# Reading an Antibody Interface, One Mutation at a Time

## The two partners and the site

Our target is an HTH HARE-type domain-containing protein from Bacteroidota, and the sequence here may be just one domain of it.

Target: MLNKLTLHEAIIEVLESKPGKKATTQEIASEINSKKLYIRKDKQQLPAYQVMMRTKLAKGRYHHLFDFMEPDIVKLKNIYTLK

The binder is an antibody Fv, a heavy variable domain (VH) paired with a light one (VL). Residues are numbered straight along each chain.

Starting binder: VH: QVQLVQSGAEVKKPGASVKVSCKASGYKITDGSISWVRQAPGQGLEWMGVINNDGTTKYAQKLQGRVTMTTDTSTSTAYMELRSLRSDDTAVYYCARIFYSSFGVWGQGTTVTVSS VL: DIQMTQSPSSLSASVGDRVTITCRASEDISKYLSWYQQKPGKAPKLLIYAADFVRTGVPSRFSGSGSGTDFTLTISSLQPEDFATYYCQQGYGPPTFGQGTKLEIK

The two are predicted to dock like this:
């Protein structure tokens, strides 16, 4: 595997830098591509759709990491940063 | 690659202060939150506090009033200052980048020795 | 503060053994539980986050399980490089660590 992060780890890294630990799937994909945090096997740009598939769907594998707020917002389930 | 490089070892007398630096490379300090964790000799790990990327802070209750955490975005460096040092503040001090609810990347540690 | 209690405090094991270390939280922390490995003179290294996600780059012999108050770290076949101290950490509230489990060669 050439990637230093899995796709869900790359998504976490992006969200950590965002106000409220949330962003749109398009913003997440764009940042992953520009920072090369995760590179697809076919070397093509990561589309926003794949961020949605990983965070919302994927048979619920990642639901304890992320909240998905329709239509396109992903939020990190990181409840302790500030009180 | 993300790295956190800390300042060198310090020897202090009781009542003094220490300020440890933590320089981020391969990563901007504003890309996430930095926590500080210490470990007394032969002991476990103790969380000290966090500074978030917006500059807000939260400190461990036992250290309230004695600790200040800051960042300098121009140098991508975080700082932890501990005041009114006591001998039981002798420890290795780590900075760590928060990852989810965990500490994903750690600095190499800074030994602070407080002795009379 | 949420207290984290590890068990055992130390154990001896042989290369190839299956090792299990447990961690109990004083209140429900959902899956906000992490495991770290620390070797003498080194910073801790994140192994497991969110109770059961293995950090990228960590060998697959490491696994985590649990939710709520009871959590387990398992090393399926111990290797020489796994002799270290292991810590759990909760991130539900202000972070606290277990007291550590020292894993020694038998």
């Amino acid at each position: 595997m050439l990637n230093k992060l899995t796709l869900h780890e790359a998504i976490i890294e992006v969200l950590e830098s965002k106000p409220g630990k949330k962003a749109t799937t398009q913003e997440i994909a764009s940042e992953i591509n520009s920072k090369k945090l995760y590179i697809r096997k076919d070397k093509q740009q990561l589309p926003a759709y794949q961020v949605m598939m990983r965070t919302k769907l994927a048979k619920g594998r990642y639901h304890h990491l992320f909240d998905f707020m329709e239509p396109d917002i992903v939020k990190l389930k990181n409840i302790y940063t500030l009180k | 690659q993300v790295q956190l490089v800390q300042s060198g070892a310090e020897v202090k007398k009781p009542g003094a202060s220490v300020k440890v630096s933590c320089k981020a490379s391969g990563y901007k300090i504003t890309d996430g939150s930095i926590s500080w964790v210490r470990q007394a000799p032969g002991q476990g790990l103790e969380w000290m506090g966090v500074i978030n990327n917006d500059g807000t802070t939260k400190y461990a209750q036992k250290l309230q009033g004695r600790v200040t955490m800051t960042t300098d975005t121009s140098t991508s460096t975080a700082y932890m200052e501990l005041r009114s040092l006591r001998s039981d503040d002798t420890a290795v001090y780590y900075c760590a980048r928060i990852f989810y609810s965990s500490f994903g990347v750690w600095g190499q540690g800074t030994t602070v020795t407080v002795s009379s | 503060d949420i207290q984290m209690t590890q068990s055992p405090s130390s154990l001896s094991a042989s290369v190839g053994d299956r090792v299990t270390i447990t961690c109990r939280a004083s209140e429900d922390i959902s899956k906000y539980l992490s495991w770290y490995q620390q070797k003498p003179g080194k910073a801790p290294k994140l192994l497991i986050y969110a109770a059961d996600f293995v950090r990228t780059g960590v060998p697959s012999r490491f696994s985590g399980s649990g939710s709520g108050t009871d959590f387990t770290l398992t090393i399926s076949s111990l290797q020489p490089e796994d002799f270290a101290t292991y810590y759990c950490q909760q991130g539900y509230g202000p972070p606290t660590f277990g007291q550590g489990t020292k894993l020694e060669i038998k």

The structures and the binding changes in this talk are all computed; nobody has measured them.

Let's walk around the site. One target helix, from His8 to Ser17, presents the acidic residues Glu9, Glu13 and Glu16. Beside it lie Arg61, Tyr62, His64 and Leu65. The target's tail, from Leu76 to Lys83, runs along one edge, and the loop from Asn3 to Thr6 sits at another.

In the starting model, VH reaches the helix mainly through CDR3, where Arg97 forms a salt bridge with target Glu13. VL covers the His8 end, with Tyr49, Phe53 and Thr56 doing much of the work. Each variant below changes the working design, meaning the best one so far.

## VL CDR1 and the tip of VH CDR3

We begin in VL CDR1, with phenylalanine in place of Tyr32. Predicted binding to the target under this mutation is impaired. The tyrosine side chain hydrogen-bonds to the backbone of target Lys77 and packs on Asn78. Phenylalanine packs on both but cannot make that hydrogen bond, and the missing hydroxyl is a likely reason for the drop. Contacts from VH Asn52 to Thr81 and from VL Pro94 to Tyr80 also disappear. The working design keeps Tyr32.

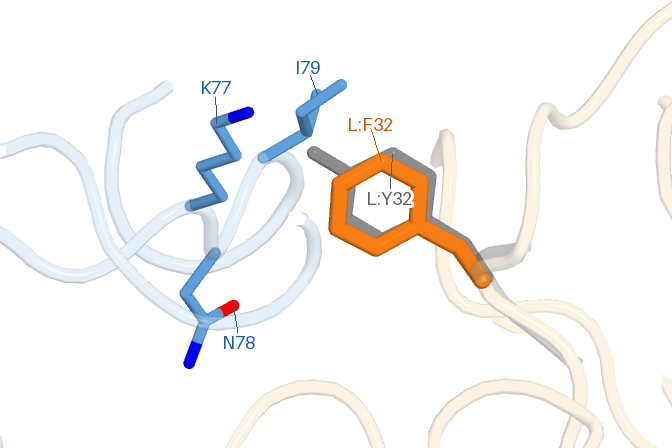
Phenylalanine in place of VL Tyr32, near target Lys77, Asn78 and Ile79, with the old side chain gray, the new one orange and the target's residues blue. Here and below, any dashes link polar atoms that lie close in one sampled model; some don't hold up in repeat predictions, and the text doesn't count them.

Now to VH CDR3. If you put arginine in place of VH Tyr100, predicted binding to the target goes down sharply. The tyrosine packs on target Leu65, its side chain hydrogen-bonds to the backbone of His64, and its own backbone bonds to Glu16. For arginine the model finds no placement it trusts, so there are no new contacts to read. My inference is that a flexible, charged chain is a poor stand-in for an aromatic ring against Leu65. Tyr100 stays.

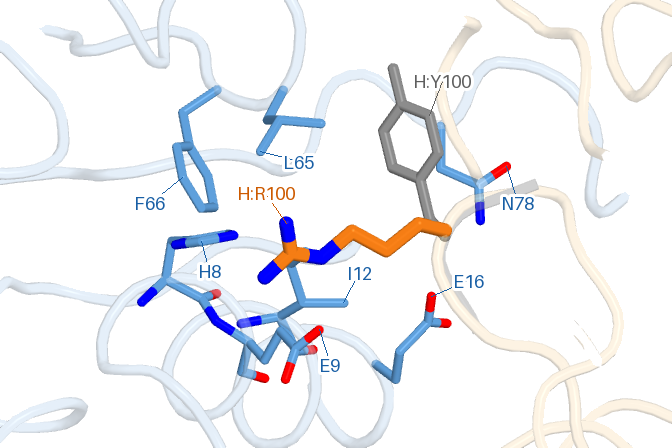
Arginine in place of VH Tyr100, laid onto the earlier design's pose, near target Glu16, Leu65 and Asn78.

At the same position, take aspartate in place of VH Tyr100. The model expects binding to fall a long way. Again it gives no reliable pose. Aspartate is short, has no ring, and would bring negative charge close to target Glu16, which probably suits this spot badly. Tyr100 remains in the working design.

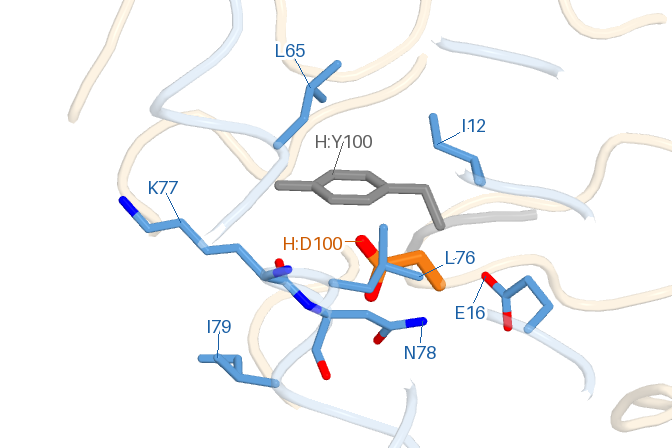
Aspartate in place of VH Tyr100, laid onto the earlier design's pose, near target Glu16, Leu65 and Lys77.

## VL CDR2 and CDR3

Next is VL CDR2, with threonine in place of Phe53. Predicted binding under this mutation is badly impaired. Phe53 lies across target His8, Tyr62, His64 and Leu65, a broad and partly aromatic surface. The model cannot place the variant with confidence. Threonine is small and polar, so it probably cannot cover that surface. Phe53 stays.

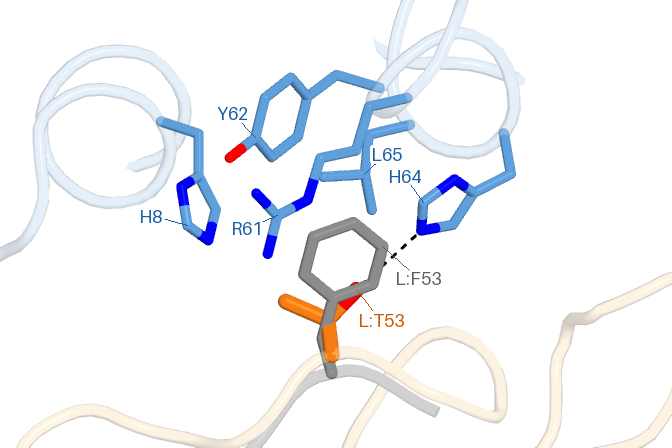
Threonine in place of VL Phe53, near target His8, Tyr62, His64 and Leu65.

Over in VL CDR3, if you put methionine in place of Tyr92, predicted binding goes down. Neither side chain does more than graze target Tyr80, so the local contacts don't explain the result. The visible change is at a distance, where VH Phe99 no longer packs on target Glu13. Tyr92 is kept.

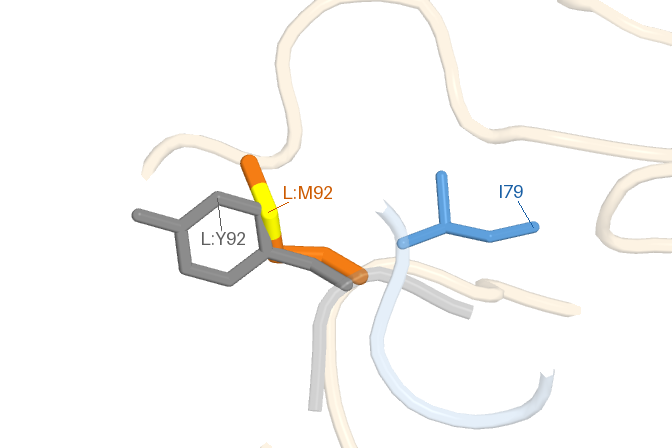
Methionine in place of VL Tyr92, near target Ile79.

The next variant carries two VL mutations, serine in place of Thr56 and tryptophan in place of Pro94. For the pair, the model expects binding to hold at about the same level. Ser56 keeps the hydrogen bonds to target Glu9 from both backbone and side chain. It gives up Thr56's packing on Lys4 and Leu5, but its side chain bonds to the backbone of Lys4 and Thr6. Trp94 loses proline's contact with Tyr80 and settles nowhere in particular. Nearby, VH Ile98 takes up packing on Tyr80 as VH Lys58 leaves it. Serine's retained hydroxyl may help, but the pair can't be separated. The working design doesn't change.

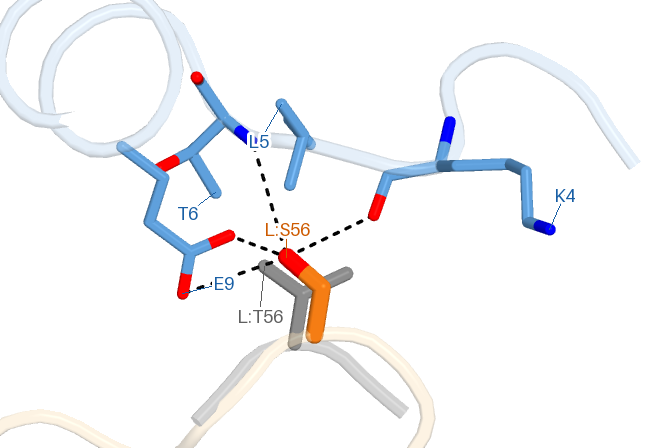
Serine in place of VL Thr56, near target Lys4, Leu5, Thr6 and Glu9.

Back in CDR2, consider phenylalanine in place of VL Val54. Predicted binding to the target is impaired. Valine only brushes target Glu9, and so does the larger phenylalanine. Its neighbour Phe53 gains packing on Arg61, but VH Asp31 loses its backbone hydrogen bond with Ser17, and VH Phe99 loses its packing on Glu13. The added bulk seems to earn nothing for itself. Val54 stays.

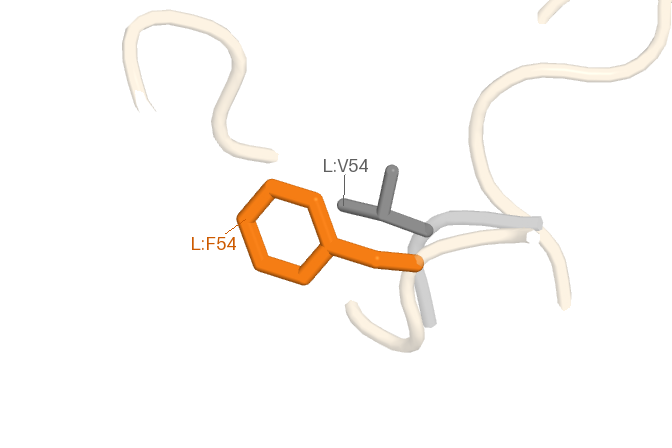
Phenylalanine in place of VL Val54, with no target residue close enough to be drawn.

If you put leucine in place of VL Pro94, predicted binding goes down. Proline packs on target Tyr80, while leucine finds no lasting partner. VH Lys58 also comes off Tyr80, and VH Asn52 loses its hydrogen bond to the backbone of Thr81. The likeliest reading is a looser hold on the target's tail as a whole, since tryptophan also lost the Tyr80 contact without a predicted drop, though alongside another mutation. Pro94 is retained.

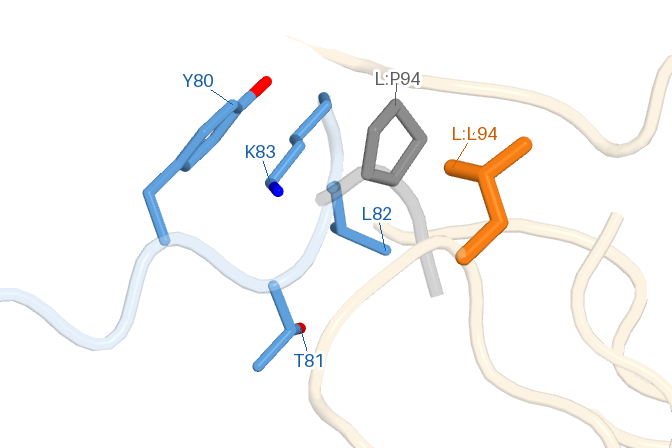
Leucine in place of VL Pro94, near target Tyr80, Thr81, Leu82 and Lys83.

Still in CDR3, we have tyrosine in place of VL Gly91. The model expects binding to fall steeply. Glycine has no side chain and merely skims target Tyr80. With tyrosine there, no trustworthy pose emerges. A large ring where there was only a hydrogen is probably too much bulk. Gly91 stays.

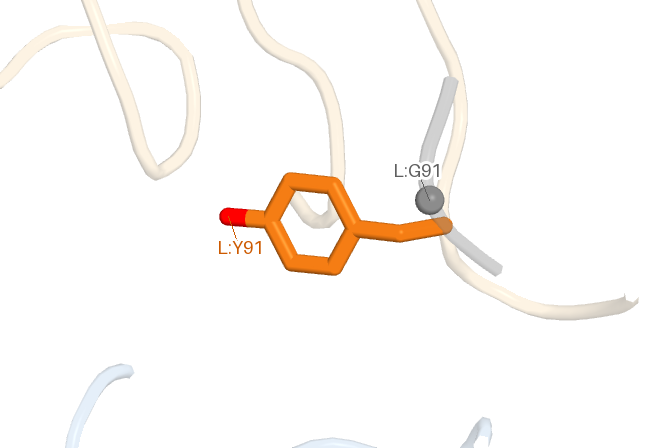
Tyrosine in place of VL Gly91, with no target residue close enough to be drawn.

## VH CDR2 and the VL framework

We cross to VH CDR2, where proline replaces Asn52. Predicted binding to the target is improved. On paper this is odd: asparagine's hydrogen bond to the backbone of target Thr81 goes, proline only grazes that residue, and neighbouring Asn53 loses its bond to the backbone of Ser17. The contacts don't account for the gain. Pro52 is carried forward into the working design.

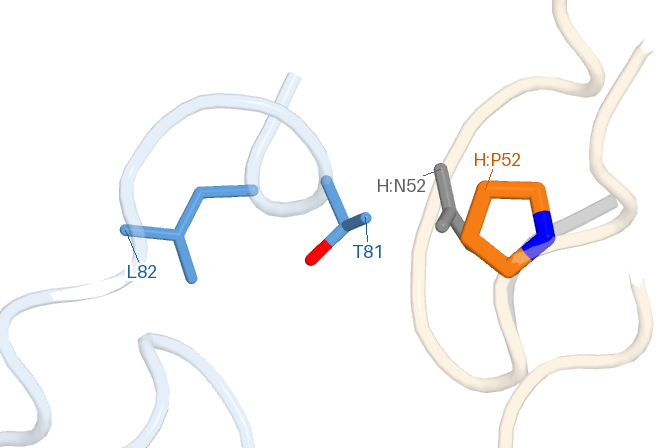
Proline in place of VH Asn52, near target Thr81 and Leu82.

Tyr49 belongs to the VL framework, yet it touches the target. If you put lysine in its place, predicted binding goes down sharply. The tyrosine hydrogen-bonds to target His8 and Glu9 and packs on Glu9. The lysine variant has no dependable pose. Its positive charge might have been expected to suit Glu9, so the loss of the aromatic ring probably matters more. Tyr49 stays.

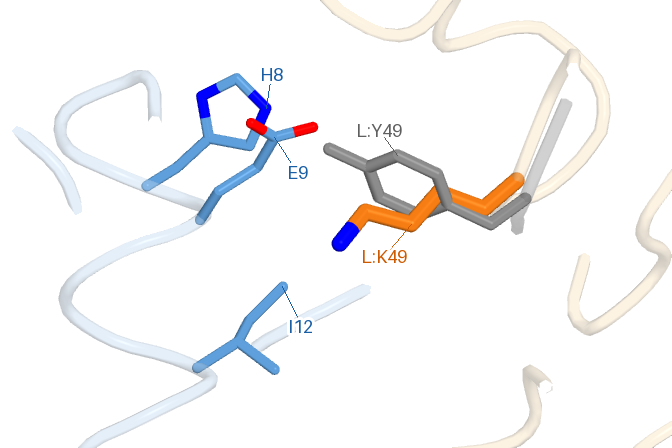
Lysine in place of VL Tyr49, laid onto the earlier design's pose, near target His8, Glu9 and Ile12.

## VH CDR3 and the VL side of the helix

We return to VH CDR3 for phenylalanine in place of Tyr100. The model expects binding to rise. The side-chain hydrogen bond to the backbone of target His64 is gone, as is packing on Lys77, but the ring still packs on Leu65 and Leu76, and the backbone still bonds to Glu16. VL Tyr49 now packs on His8 as well. It seems the ring matters here more than the hydroxyl. Phe100 joins Pro52 in the working design.

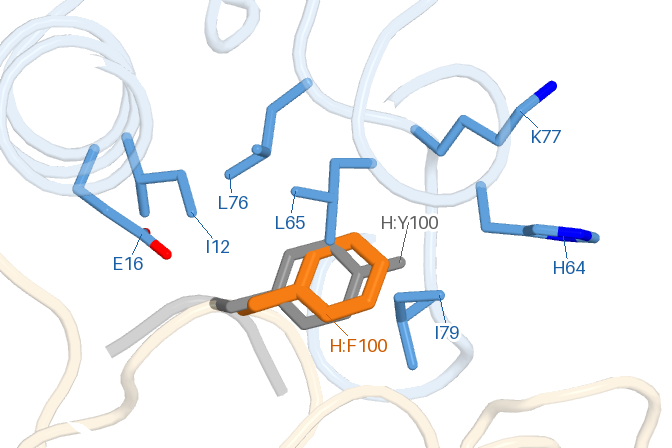
Phenylalanine in place of VH Tyr100, near target Glu16, His64, Leu65 and Leu76.

At VL position 49 again, serine now replaces tyrosine. Predicted binding is badly impaired, and no pose can be relied on. Serine keeps a hydroxyl but has neither the ring nor the reach that Tyr49 uses on target His8 and Glu9. As with lysine, the missing ring is a reasonable suspect. Tyr49 stays.

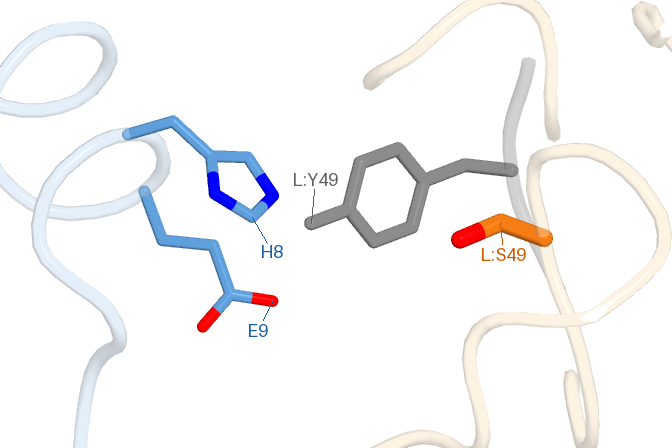
Serine in place of VL Tyr49, near target His8 and Glu9.

If you put aspartate in place of VL Thr56, predicted binding goes down by a large margin. Here the pose is readable. Aspartate still packs on target Lys4 and Leu5, and its backbone still bonds to Glu9. But threonine's side-chain hydrogen bond to Glu9 is replaced by two negative charges side by side, and their repulsion is the probable cause. Thr56 stays.

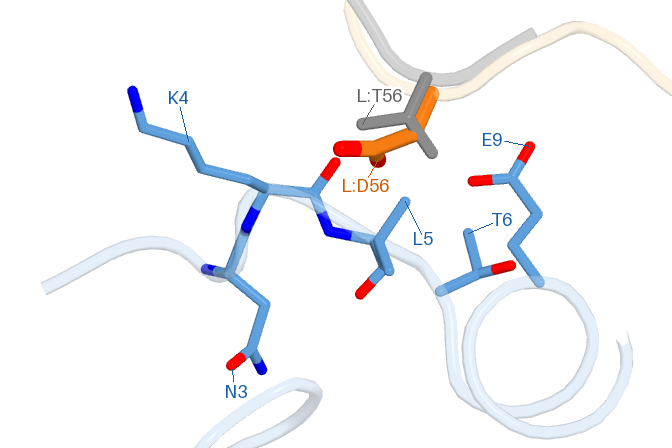
Aspartate in place of VL Thr56, near target Lys4, Leu5, Thr6 and Glu9.

One residue along, take tyrosine in place of VL Arg55. The model expects binding to fall. Arginine sits loosely near target Glu9 and Glu13, whereas tyrosine only skirts Glu9. Thr56 also loses its side-chain bond to the backbone of Thr6. Giving up a positive charge beside acidic residues may be what hurts. Arg55 stays.

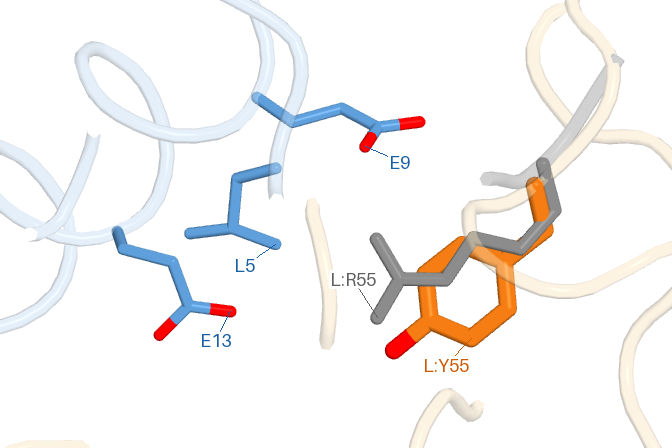
Tyrosine in place of VL Arg55, near target Leu5, Glu9 and Glu13.

The next variant changes VH CDR3 twice, with tryptophan in place of Phe99 and valine in place of Ser101. Predicted binding to the target is improved. Trp99 keeps the packing on target Glu9 and Ile12 and adds a hydrogen bond to Glu13. Val101 packs on Asn78 and Ile79, where serine had no settled contact. VH Phe100 and VL Tyr32 also pick up His64. Larger, less polar side chains plausibly fit here, but the two shares can't be told apart. Both mutations are carried forward.

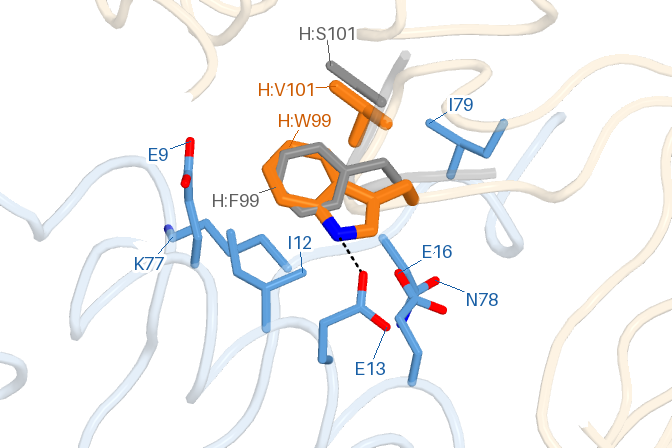
Tryptophan in place of VH Phe99 and valine in place of VH Ser101, near target Glu9, Glu13, Asn78 and Ile79.

## The CDR1 loops and VH position 100

In VH CDR1, if you put tyrosine in place of Asp31, predicted binding stays put, more or less. Aspartate's backbone hydrogen bond with target Ser17 and its packing there both vanish, and tyrosine finds no stable contact. Elsewhere, VL Glu27 forms a salt bridge with target Lys83, which may offset the loss. Asp31 is kept.

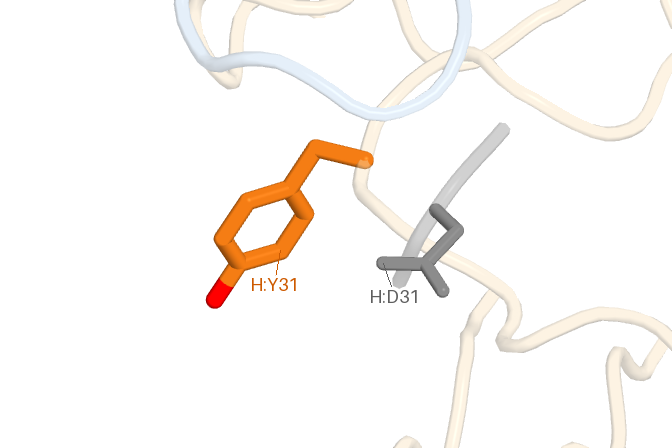
Tyrosine in place of VH Asp31, with the old binder laid onto the new pose and no target residue close enough to be drawn.

Then come two mutations together, tyrosine in place of VH Phe100 and histidine in place of VL Lys31. For the pair, the model expects binding to hold at about the same level. Tyr100 regains the hydrogen bond to the backbone of target His64 and packs on Lys77. His31 still packs on His64 and now hydrogen-bonds to it, while VL Tyr32 loses its contacts there. Gains and losses may roughly cancel. The working design keeps Phe100 and Lys31.

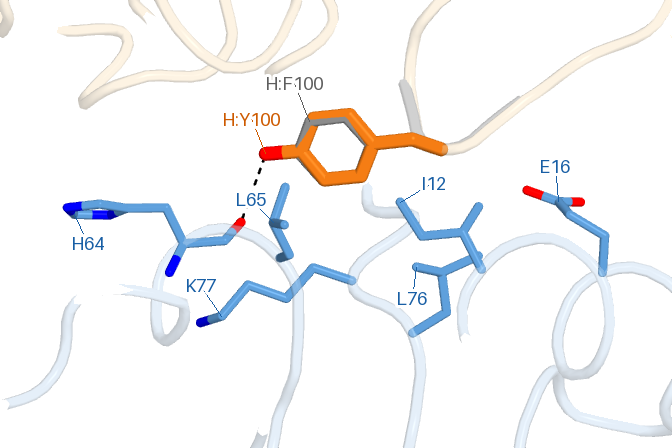
Tyrosine in place of VH Phe100, near target Glu16, His64, Leu65 and Lys77.

## The whole interface

The best design overall carries Pro52, Trp99, Phe100 and Val101 in VH, with VL unchanged. Its binding is predicted to be far better than the starting binder's.

Final binder: VH: QVQLVQSGAEVKKPGASVKVSCKASGYKITDGSISWVRQAPGQGLEWMGVIPNDGTTKYAQKLQGRVTMTTDTSTSTAYMELRSLRSDDTAVYYCARIWFVSFGVWGQGTTVTVSS VL: DIQMTQSPSSLSASVGDRVTITCRASEDISKYLSWYQQKPGKAPKLLIYAADFVRTGVPSRFSGSGSGTDFTLTISSLQPEDFATYYCQQGYGPPTFGQGTKLEIK

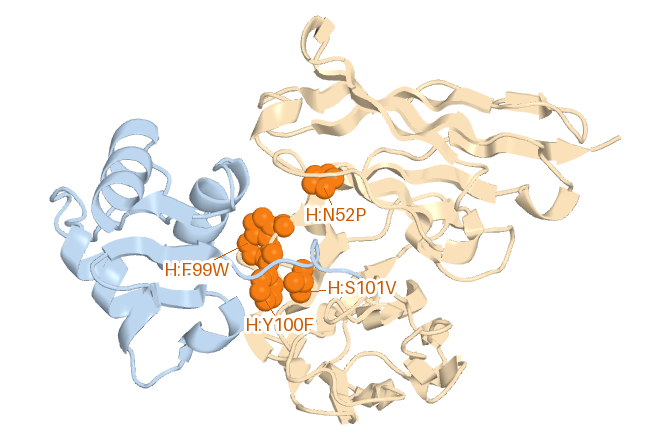
The whole final complex, with the target pale blue, the binder pale orange, and the side chains that differ from the start shown as orange spheres.

## What this target wants from a binder

The predictions favor aromatic rings at the centre. VH position 100 wants phenylalanine or tyrosine against Leu65, and not arginine or aspartate. VL Tyr49 and Phe53 should stay aromatic around His8 and Leu65. VL Tyr32 is best left with its hydroxyl.

Next to the acidic helix, they favor hydrogen-bonding or positive side chains. Threonine suits VL position 56, serine may do, and aspartate should be avoided. Arginine is preferred at VL 55. The modelled salt bridges from VH Arg97 to Glu13 and VL Asp52 to Arg61 look worth keeping, though neither was tested by mutation.

Along the tail, tryptophan at VH 99 and valine at VH 101 are favored as a pair, and proline at VH 52 helps for reasons the contacts don't show. In VL, keep glycine at 91, and avoid phenylalanine at 54, methionine at 92 and leucine at 94. VH position 31 looks tolerant.